# A nanobody against a Streptomyces DUF6233 protein

The nanobody covers a surface made of one helix face, neighbouring strands and loops bearing acidic side chains. This surface belongs to a DUF6233 domain-containing protein from an unclassified Streptomyces. All structures here are modelled, and every binding outcome is a prediction drawn from them, not a measurement.

Target: MAEISDLDKNRVVEQHLVWQLRQERGRIQELERQEAEDRRRAAVAREENAWRVEPKGTGHRDYAVLHRGGCTLGRRGGLIPRAQAVLALSEDYIRCCKICTPETGLKGNQ

Starting nanobody: QVQLQESGGGLVQAGGSLRLSCAASGTTISNAYGGWYRQAPGKEREFVATINSGGGTLYADSVKGRFTISRDNAKNTVYLQMNSLKPEDTAVYYCAVFYFRGKFSEYWGQGTQVTVSS

Structure prediction before any mutation:
């Protein structure tokens, strides 16, 4: 019959636990990668469907630049929904970005 | 620790009226945009109404003539008066506040349920 000592039995258990730990660590790493990719995809989708308001200046000389959500010139600004962007066009302190021309996407029946 | 607290939701029969309130704390809304959005089960959140700091307004086509957004800066509160309610208006209504000057900020409330029975 097998002559496996109590020491040998515990060494086999230890080897299995080490293997399980490695498998779990690998699974965690894969899940972290997937979550990061999902966040990137969601952020891109939000930008493509939104507008961006970039505040400029401080105090009594401040103004803001309106951009399309994907405009790289407006990355320091925050995303706003279409309705807020449409209403913002009537504000004296709002300037439209000359590069992405956000107003062309906000006027008319879209 | 900015907080927006919606109130005034509930159950109402079609043709009835409700007034929603959005009280802000931890910030002043005098130079902010106020807004109301709504989300029905299984649907995307949709725009309802917005008001700028000067009192200019914009409404979704589905609510024009029935809903009125307003603000009371002394009470730090945005309102939505909803008249001639229809079953299609049933949703969770969310208040939002946006700041475009100085530093961009946006804040959202937790939502209040409005249910319109036929």
């Amino acid at each position: 019959m097998a002559e496996i000592s109590d020491l040998d039995k515990n060494r086999v258990v230890e080897q299995h636990l080490v293997w399980q730990l490695r498998q779990e660590r690998g699974r965690i790493q894969e899940l972290e990668r997937q979550e990061a990719e999902d966040r990137r995809r969601a952020a891109v989708a939000r930008e493509e469907n939104a507008w961006r308001v970039e505040p400029k200046g401080t105090g009594h000389r401040d103004y803001a630049v309106l951009h399309r959500g994907g405009c790289t010139l407006g990355r320091r600004g925050g995303l706003i929904p279409r309705a807020q962007a449409v209403l913002a066009l009537s504000e004296d302190y709002i300037r439209c970005c000359k590069i992405c021309t956000p107003e062309t996407g906000l006027k008319g029946n879209q | 620790q900015v907080q927006l607290q919606e109130s005034g939701g509930g159950l109402v029969q079609a043709g009835g009226s409700l007034r929603l309130s959005c009280a802000a704390s931890g910030t002043t809304i005098s130079n902010a945009y106020g807004g109301w959005y709504r989300q029905a089960p299984g649907k995307e959140r949709e725009f309802v109404a917005t008001i700028n700091s000067g009192g200019g307004t914009l409404y979704a086509d589905s609510v024009k003539g029935r809903f009125t957004i307003s603000r009371d800066n002394a009470k730090n509160t945005v309102y939505l008066q909803m008249n001639s309610l229809k079953p299609e208006d049933t949703a969770v209504y969310y208040c939002a506040v946006f700041y475009f000057r100085g530093k961009f900020s946006e804040y959202w409330g937790q939502g209040t349920q409005v249910t319109v029975s036929s």

Numbering runs sequentially along each chain, with no antibody scheme. The target's helix presents Ala83, Gln84, Val86, Leu87 and Ala88 to the binder, while its strands offer Val53, Pro55 and Ile80. Each round mutates the current lead, initially the starting nanobody.

## Round 1: Leu58Phe

Leu58Phe, in CDR2, is predicted to weaken binding. Leucine rests against target Ala83 and Val86; phenylalanine keeps both and also reaches Leu87 and Gln110. The extra contacts do not explain the decline, and leucine stays.

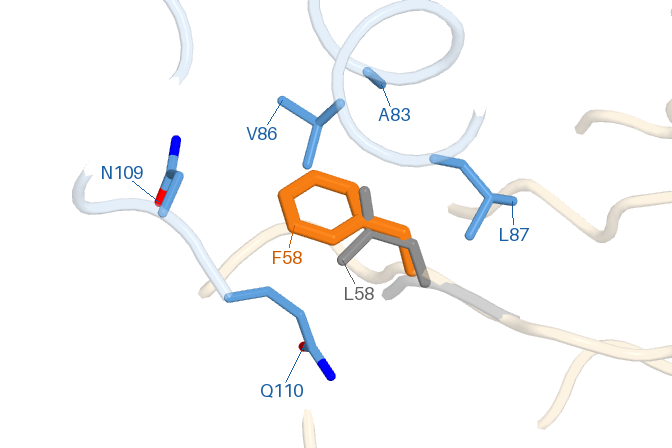
Leu58Phe near target Ala83, Val86, Leu87 and Gln110, with the old side chain gray, the new one orange and target residues blue. These views use one predicted model apiece and draw its polar contacts as dashes; the text counts only contacts that most of the models share.

## Round 2: Thr50Trp

The model suggests that Thr50Trp, in CDR2, severely hinders recognition of the target. Threonine hydrogen-bonds to target Gln84, whereas the tryptophan variant has no reliable docked position. The large ring probably cannot fit against the helix.

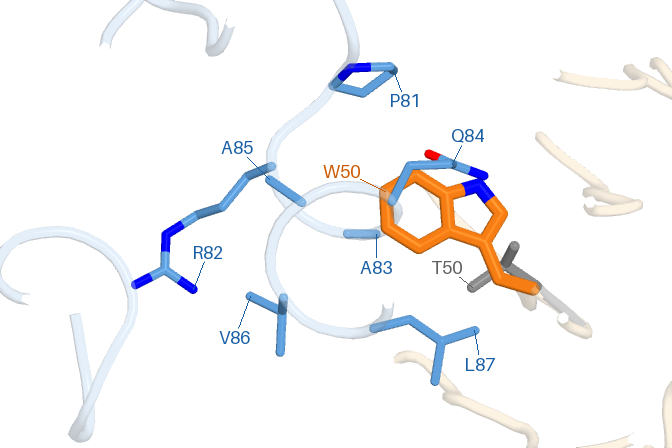
Thr50Trp laid onto the earlier pose, near target Ala83, Gln84 and Leu87.

## Round 3: Phe98Tyr/Gly102Tyr

The CDR3 pair Phe98Tyr/Gly102Tyr leaves predicted affinity about where it was. Tyr98 keeps phenylalanine's contacts with target Pro81 and Gln84 and adds Ile80. Tyr102, like the glycine, only grazes target Pro55 and Asp62. Both rings seem tolerated, but neither is kept.

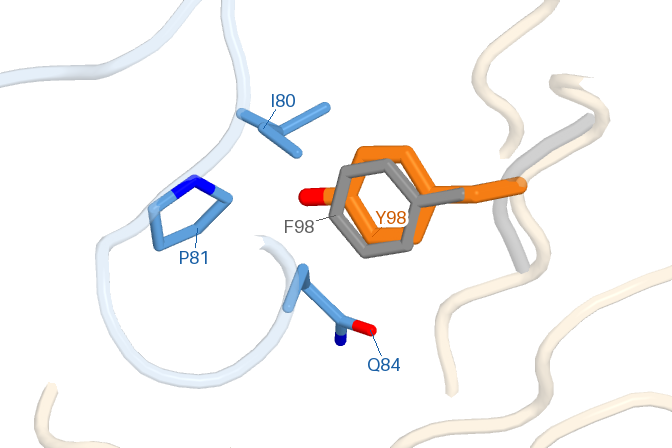
Phe98Tyr beside target Ile80, Pro81 and Gln84.

## Round 4: Thr50Tyr/Phe98Ile

Consider Thr50Tyr/Phe98Ile. Relative to the current lead, predicted affinity is sharply lowered. The pair replaces the hydroxyl bonded to target Gln84 and the ring against Pro81, and no convincing complex emerges. Bulk at position 50 could suffice, so isoleucine cannot be judged separately.

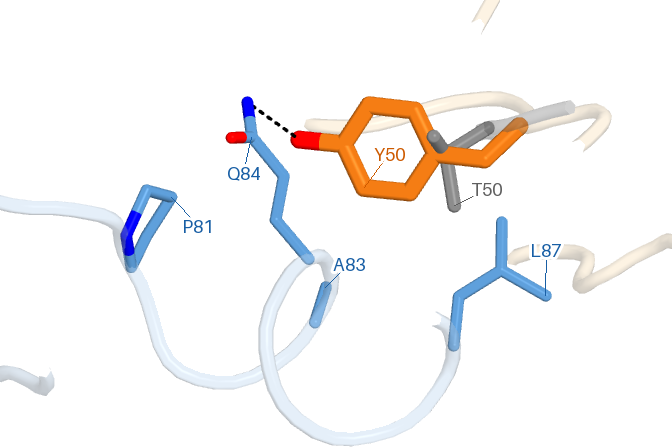
Thr50Tyr with target Pro81, Ala83, Gln84 and Leu87.

## Round 5: Asn52His/Phe104Val

Asn52His/Phe104Val is predicted to weaken binding greatly. In the lead, CDR2's Asn52 touches target Leu87 and hydrogen-bonds to Glu91, while CDR3's Phe104 covers Pro55, Gly78 and Ile80. The variant cannot be placed with confidence, and either change may be responsible.

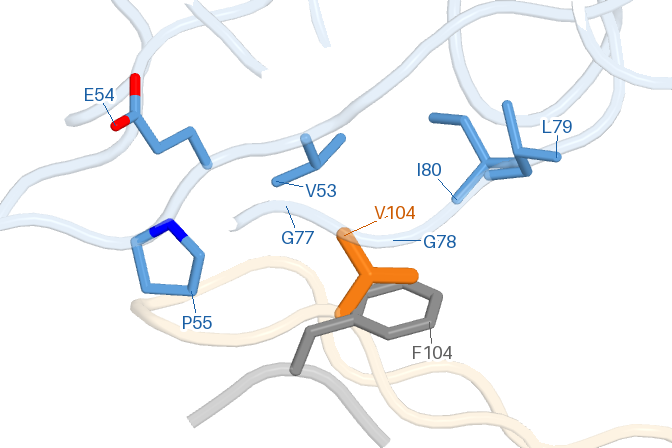
Phe104Val laid onto the earlier pose, near target Pro55, Gly78 and Ile80.

## Round 6: Gly35Asp/Arg101Ala

The model suggests that Gly35Asp/Arg101Ala hinders recognition. In CDR3, alanine keeps arginine's contact with target Tyr93 but gives up the salt bridge to Asp62. In CDR1, Asp35 hydrogen-bonds to target Gln84, which glycine hardly reached, while binder Tyr37 and Thr50 lose their bonds to it. Either loss could matter.

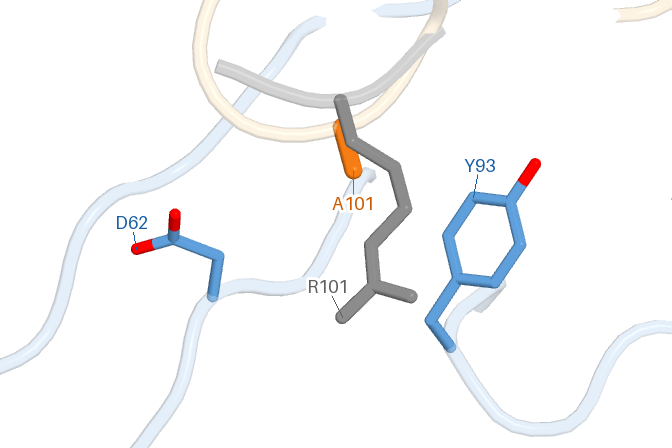
Arg101Ala with target Asp62 and Tyr93.

## Round 7: Asn52Gln/Phe104Asn

Asn52Gln/Phe104Asn leaves predicted affinity far lower than before. It lengthens the amide bonded to target Glu91 and replaces the ring over Pro55 and Ile80 with a polar group. Both could disturb the fit, but the binding pose is too uncertain to tell.

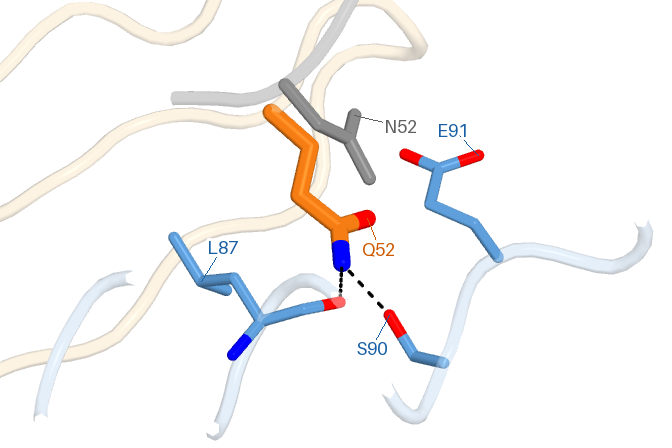
Asn52Gln near target Leu87, Ser90 and Glu91.

## Round 8: Phe100Tyr

With Phe100Tyr, in CDR3, predicted affinity falls. The ring still meets target Val53 and Ile80 but loses Gln84, and binder Phe98 slips off Pro81. The added hydroxyl may be awkward in this largely nonpolar spot.

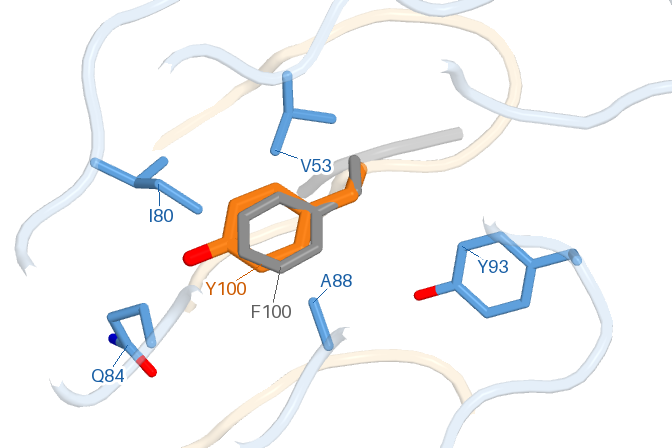
Phe100Tyr among target Val53, Ile80 and Gln84.

## Round 9: Tyr33Asn

Tyr33Asn, in CDR1, is predicted to strengthen binding. Tyrosine lies against target Leu87, Ala88 and Glu91, hydrogen-bonding to the last; asparagine only brushes Gln84, Glu91 and Tyr93. Binder Phe100 meanwhile trades target Gln84 for Tyr93. That shift might help, though the contacts offer no clear explanation. This variant becomes the current lead.

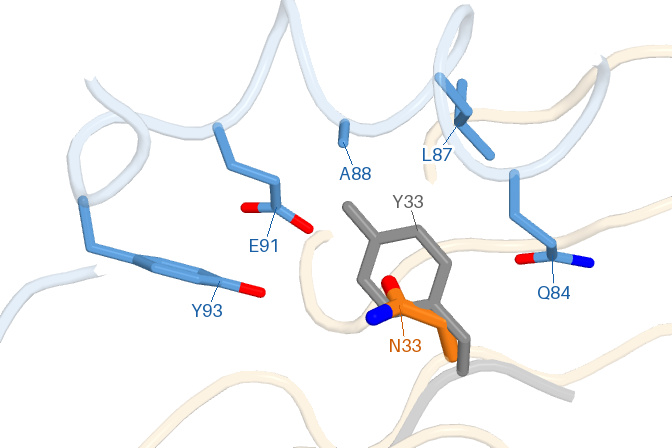
Tyr33Asn near target Leu87, Ala88, Glu91 and Tyr93.

## Round 10: Asn52His/Arg101Ile

The model suggests that Asn52His/Arg101Ile badly impairs recognition. In the current lead, Asn52 hydrogen-bonds to target Ser90 and Glu91, and Arg101 engages both the charge and the backbone of Asp62. Replacing both polar anchors leaves no dependable pose, and their effects cannot be separated.

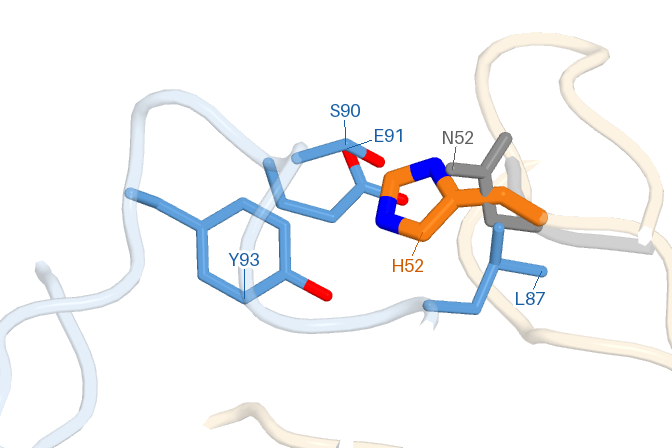
Asn52His laid onto the earlier pose, near target Leu87, Ser90 and Glu91.

## Round 11: Gly56Tyr

Gly56Tyr, in CDR2, leaves predicted affinity lower than before. Glycine scarcely meets target Leu87, and tyrosine reaches Ser90. However, binder Tyr37 and Thr50 lose their hydrogen bonds to target Gln84, and Thr50 comes off Leu87. Bulk at the edge may unseat the centre.

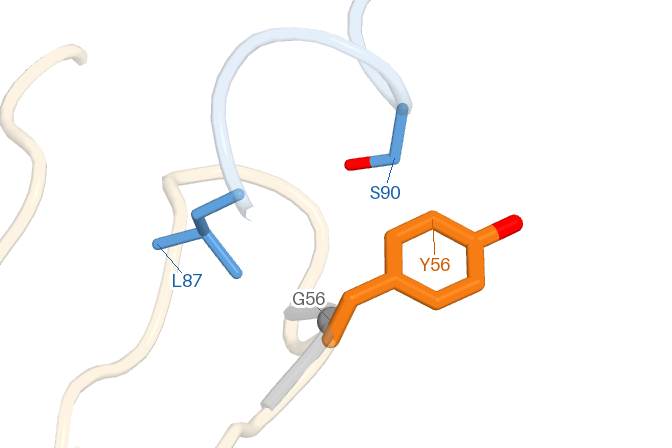
Gly56Tyr beside target Leu87 and Ser90.

## Round 12: Thr50Phe/Ile51His

Take Thr50Phe/Ile51His, both in CDR2: predicted affinity drops steeply. Thr50 bonds to target Gln84 and touches Leu87, while Ile51 makes only glancing contact with Leu87. The variant finds no trustworthy pose, consistent with crowding at position 50, though histidine may contribute.

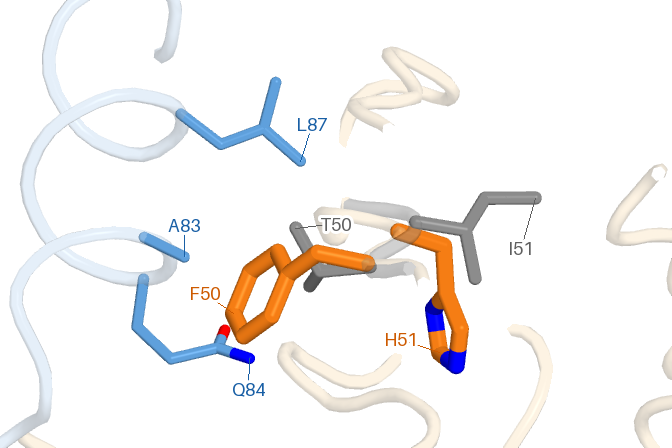
Thr50Phe/Ile51His laid onto the earlier pose, near target Ala83, Gln84 and Leu87.

## Round 13: Asn33Phe/Phe98Trp

Asn33Phe/Phe98Trp is predicted to strengthen binding. Phe33 regains the packing against target Leu87, Ala88 and Glu91 that asparagine lacked, without tyrosine's hydroxyl. Trp98 keeps target Pro81 and Gln84 but loses the lead's contact with Ile80, and framework Tyr37 now also packs against Gln84. Better coverage of the helix is a plausible cause, though neither mutation is tested alone. Both enter the current lead.

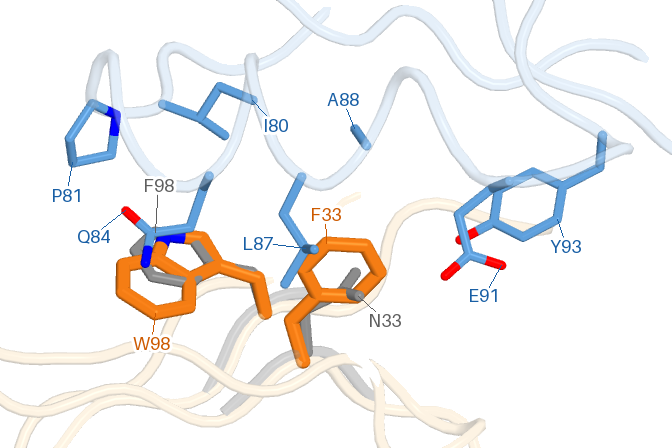
Asn33Phe/Phe98Trp with target Pro81, Gln84, Leu87, Ala88 and Glu91.

## Round 14: Asn52Ser/Phe100Leu

The model suggests that Asn52Ser/Phe100Leu has little effect on recognition. Serine preserves the contact with target Leu87 and the hydrogen bond to Glu91, and binder Ser53 also bonds to Glu91. Leu100 keeps target Val53 but loses Ile80 and Tyr93. Gains and losses may cancel, and the lead is unchanged.

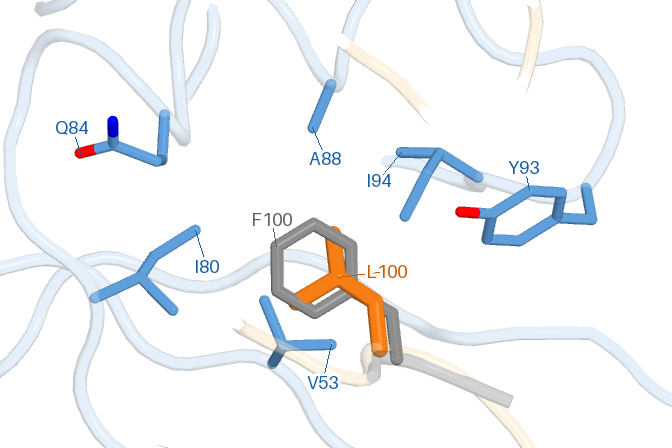
Phe100Leu near target Val53, Ile80 and Tyr93.

## Round 15: Phe100Leu/Lys103Arg

Phe100Leu/Lys103Arg leaves predicted affinity roughly where it was. Here leucine holds target Val53 and Tyr93, losing Ile80, so a smaller hydrophobe seems adequate. Nearby in CDR3, Arg103 merely skims target Pro55, as lysine does. Neither mutation is carried forward.

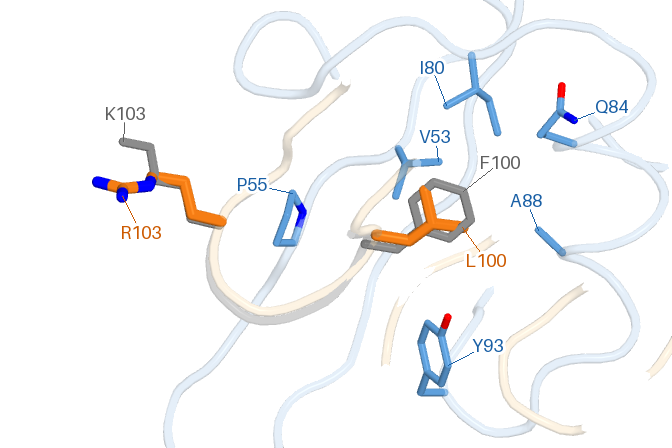
Phe100Leu/Lys103Arg with target Val53, Pro55, Ile80 and Tyr93.

## Round 16: Phe104Val/Glu106Asp

With Phe104Val/Glu106Asp, both in CDR3, predicted affinity is lowered. Valine keeps target Pro55 and Gly78 but exchanges Ile80 for Val53, and Asp106 loses glutamate's faint contact with Leu79. Binder Phe100 also loses target Tyr93, and Arg101 its packing against Asp62. The loop may sit less well, through either change.

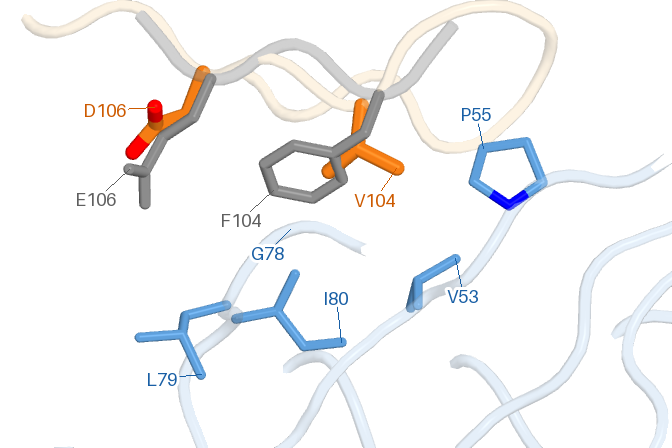
Phe104Val/Glu106Asp near target Val53, Pro55, Gly78, Leu79 and Ile80.

## What this target wants

The best design is the round 13 lead, carrying Tyr33Phe/Phe98Trp, with position 33 reached by way of asparagine. It is predicted to bind far better than the starting nanobody, although its modelled interface is only moderately confident.

Best design: QVQLQESGGGLVQAGGSLRLSCAASGTTISNAFGGWYRQAPGKEREFVATINSGGGTLYADSVKGRFTISRDNAKNTVYLQMNSLKPEDTAVYYCAVWYFRGKFSEYWGQGTQVTVSS

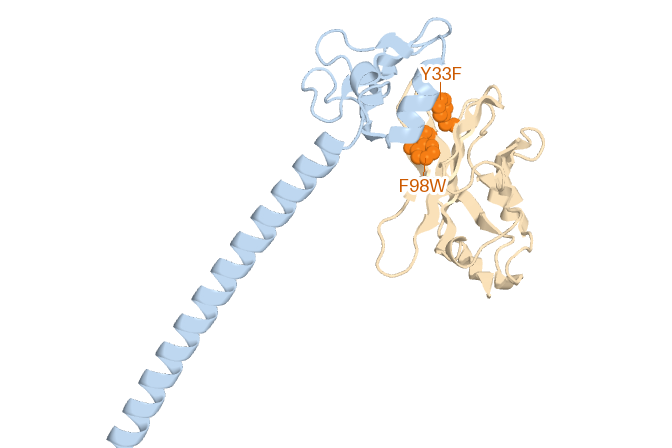
The whole final complex, with the target pale blue, the binder pale orange and the side chains that differ from the start as orange spheres.

Along the target helix, the predictions favor binder Phe33 over Leu87 and Ala88, together with Trp98 over Pro81 and Gln84. Position 33 does not appear to need a hydrogen bond to target Glu91. Binder Leu58 and framework Phe47, the latter never varied, cover target Ala83.

The favored polar anchors are binder Tyr37 and a small Thr50 bonded to target Gln84, a short donor at position 52 (asparagine, or perhaps serine) facing Glu91, and positively charged Arg101 at Asp62. Over the target strands, the predictions favor nonpolar side chains: phenylalanine or leucine at binder position 100 and, on evidence from paired mutations only, phenylalanine at 104.

They argue against aromatic bulk at binder positions 50, 56 and 58, tyrosine at 100 and, less certainly, histidine or glutamine at 52. A new contact is no guarantee of better predicted binding, particularly when it comes at the expense of the hydrogen bonds to target Gln84.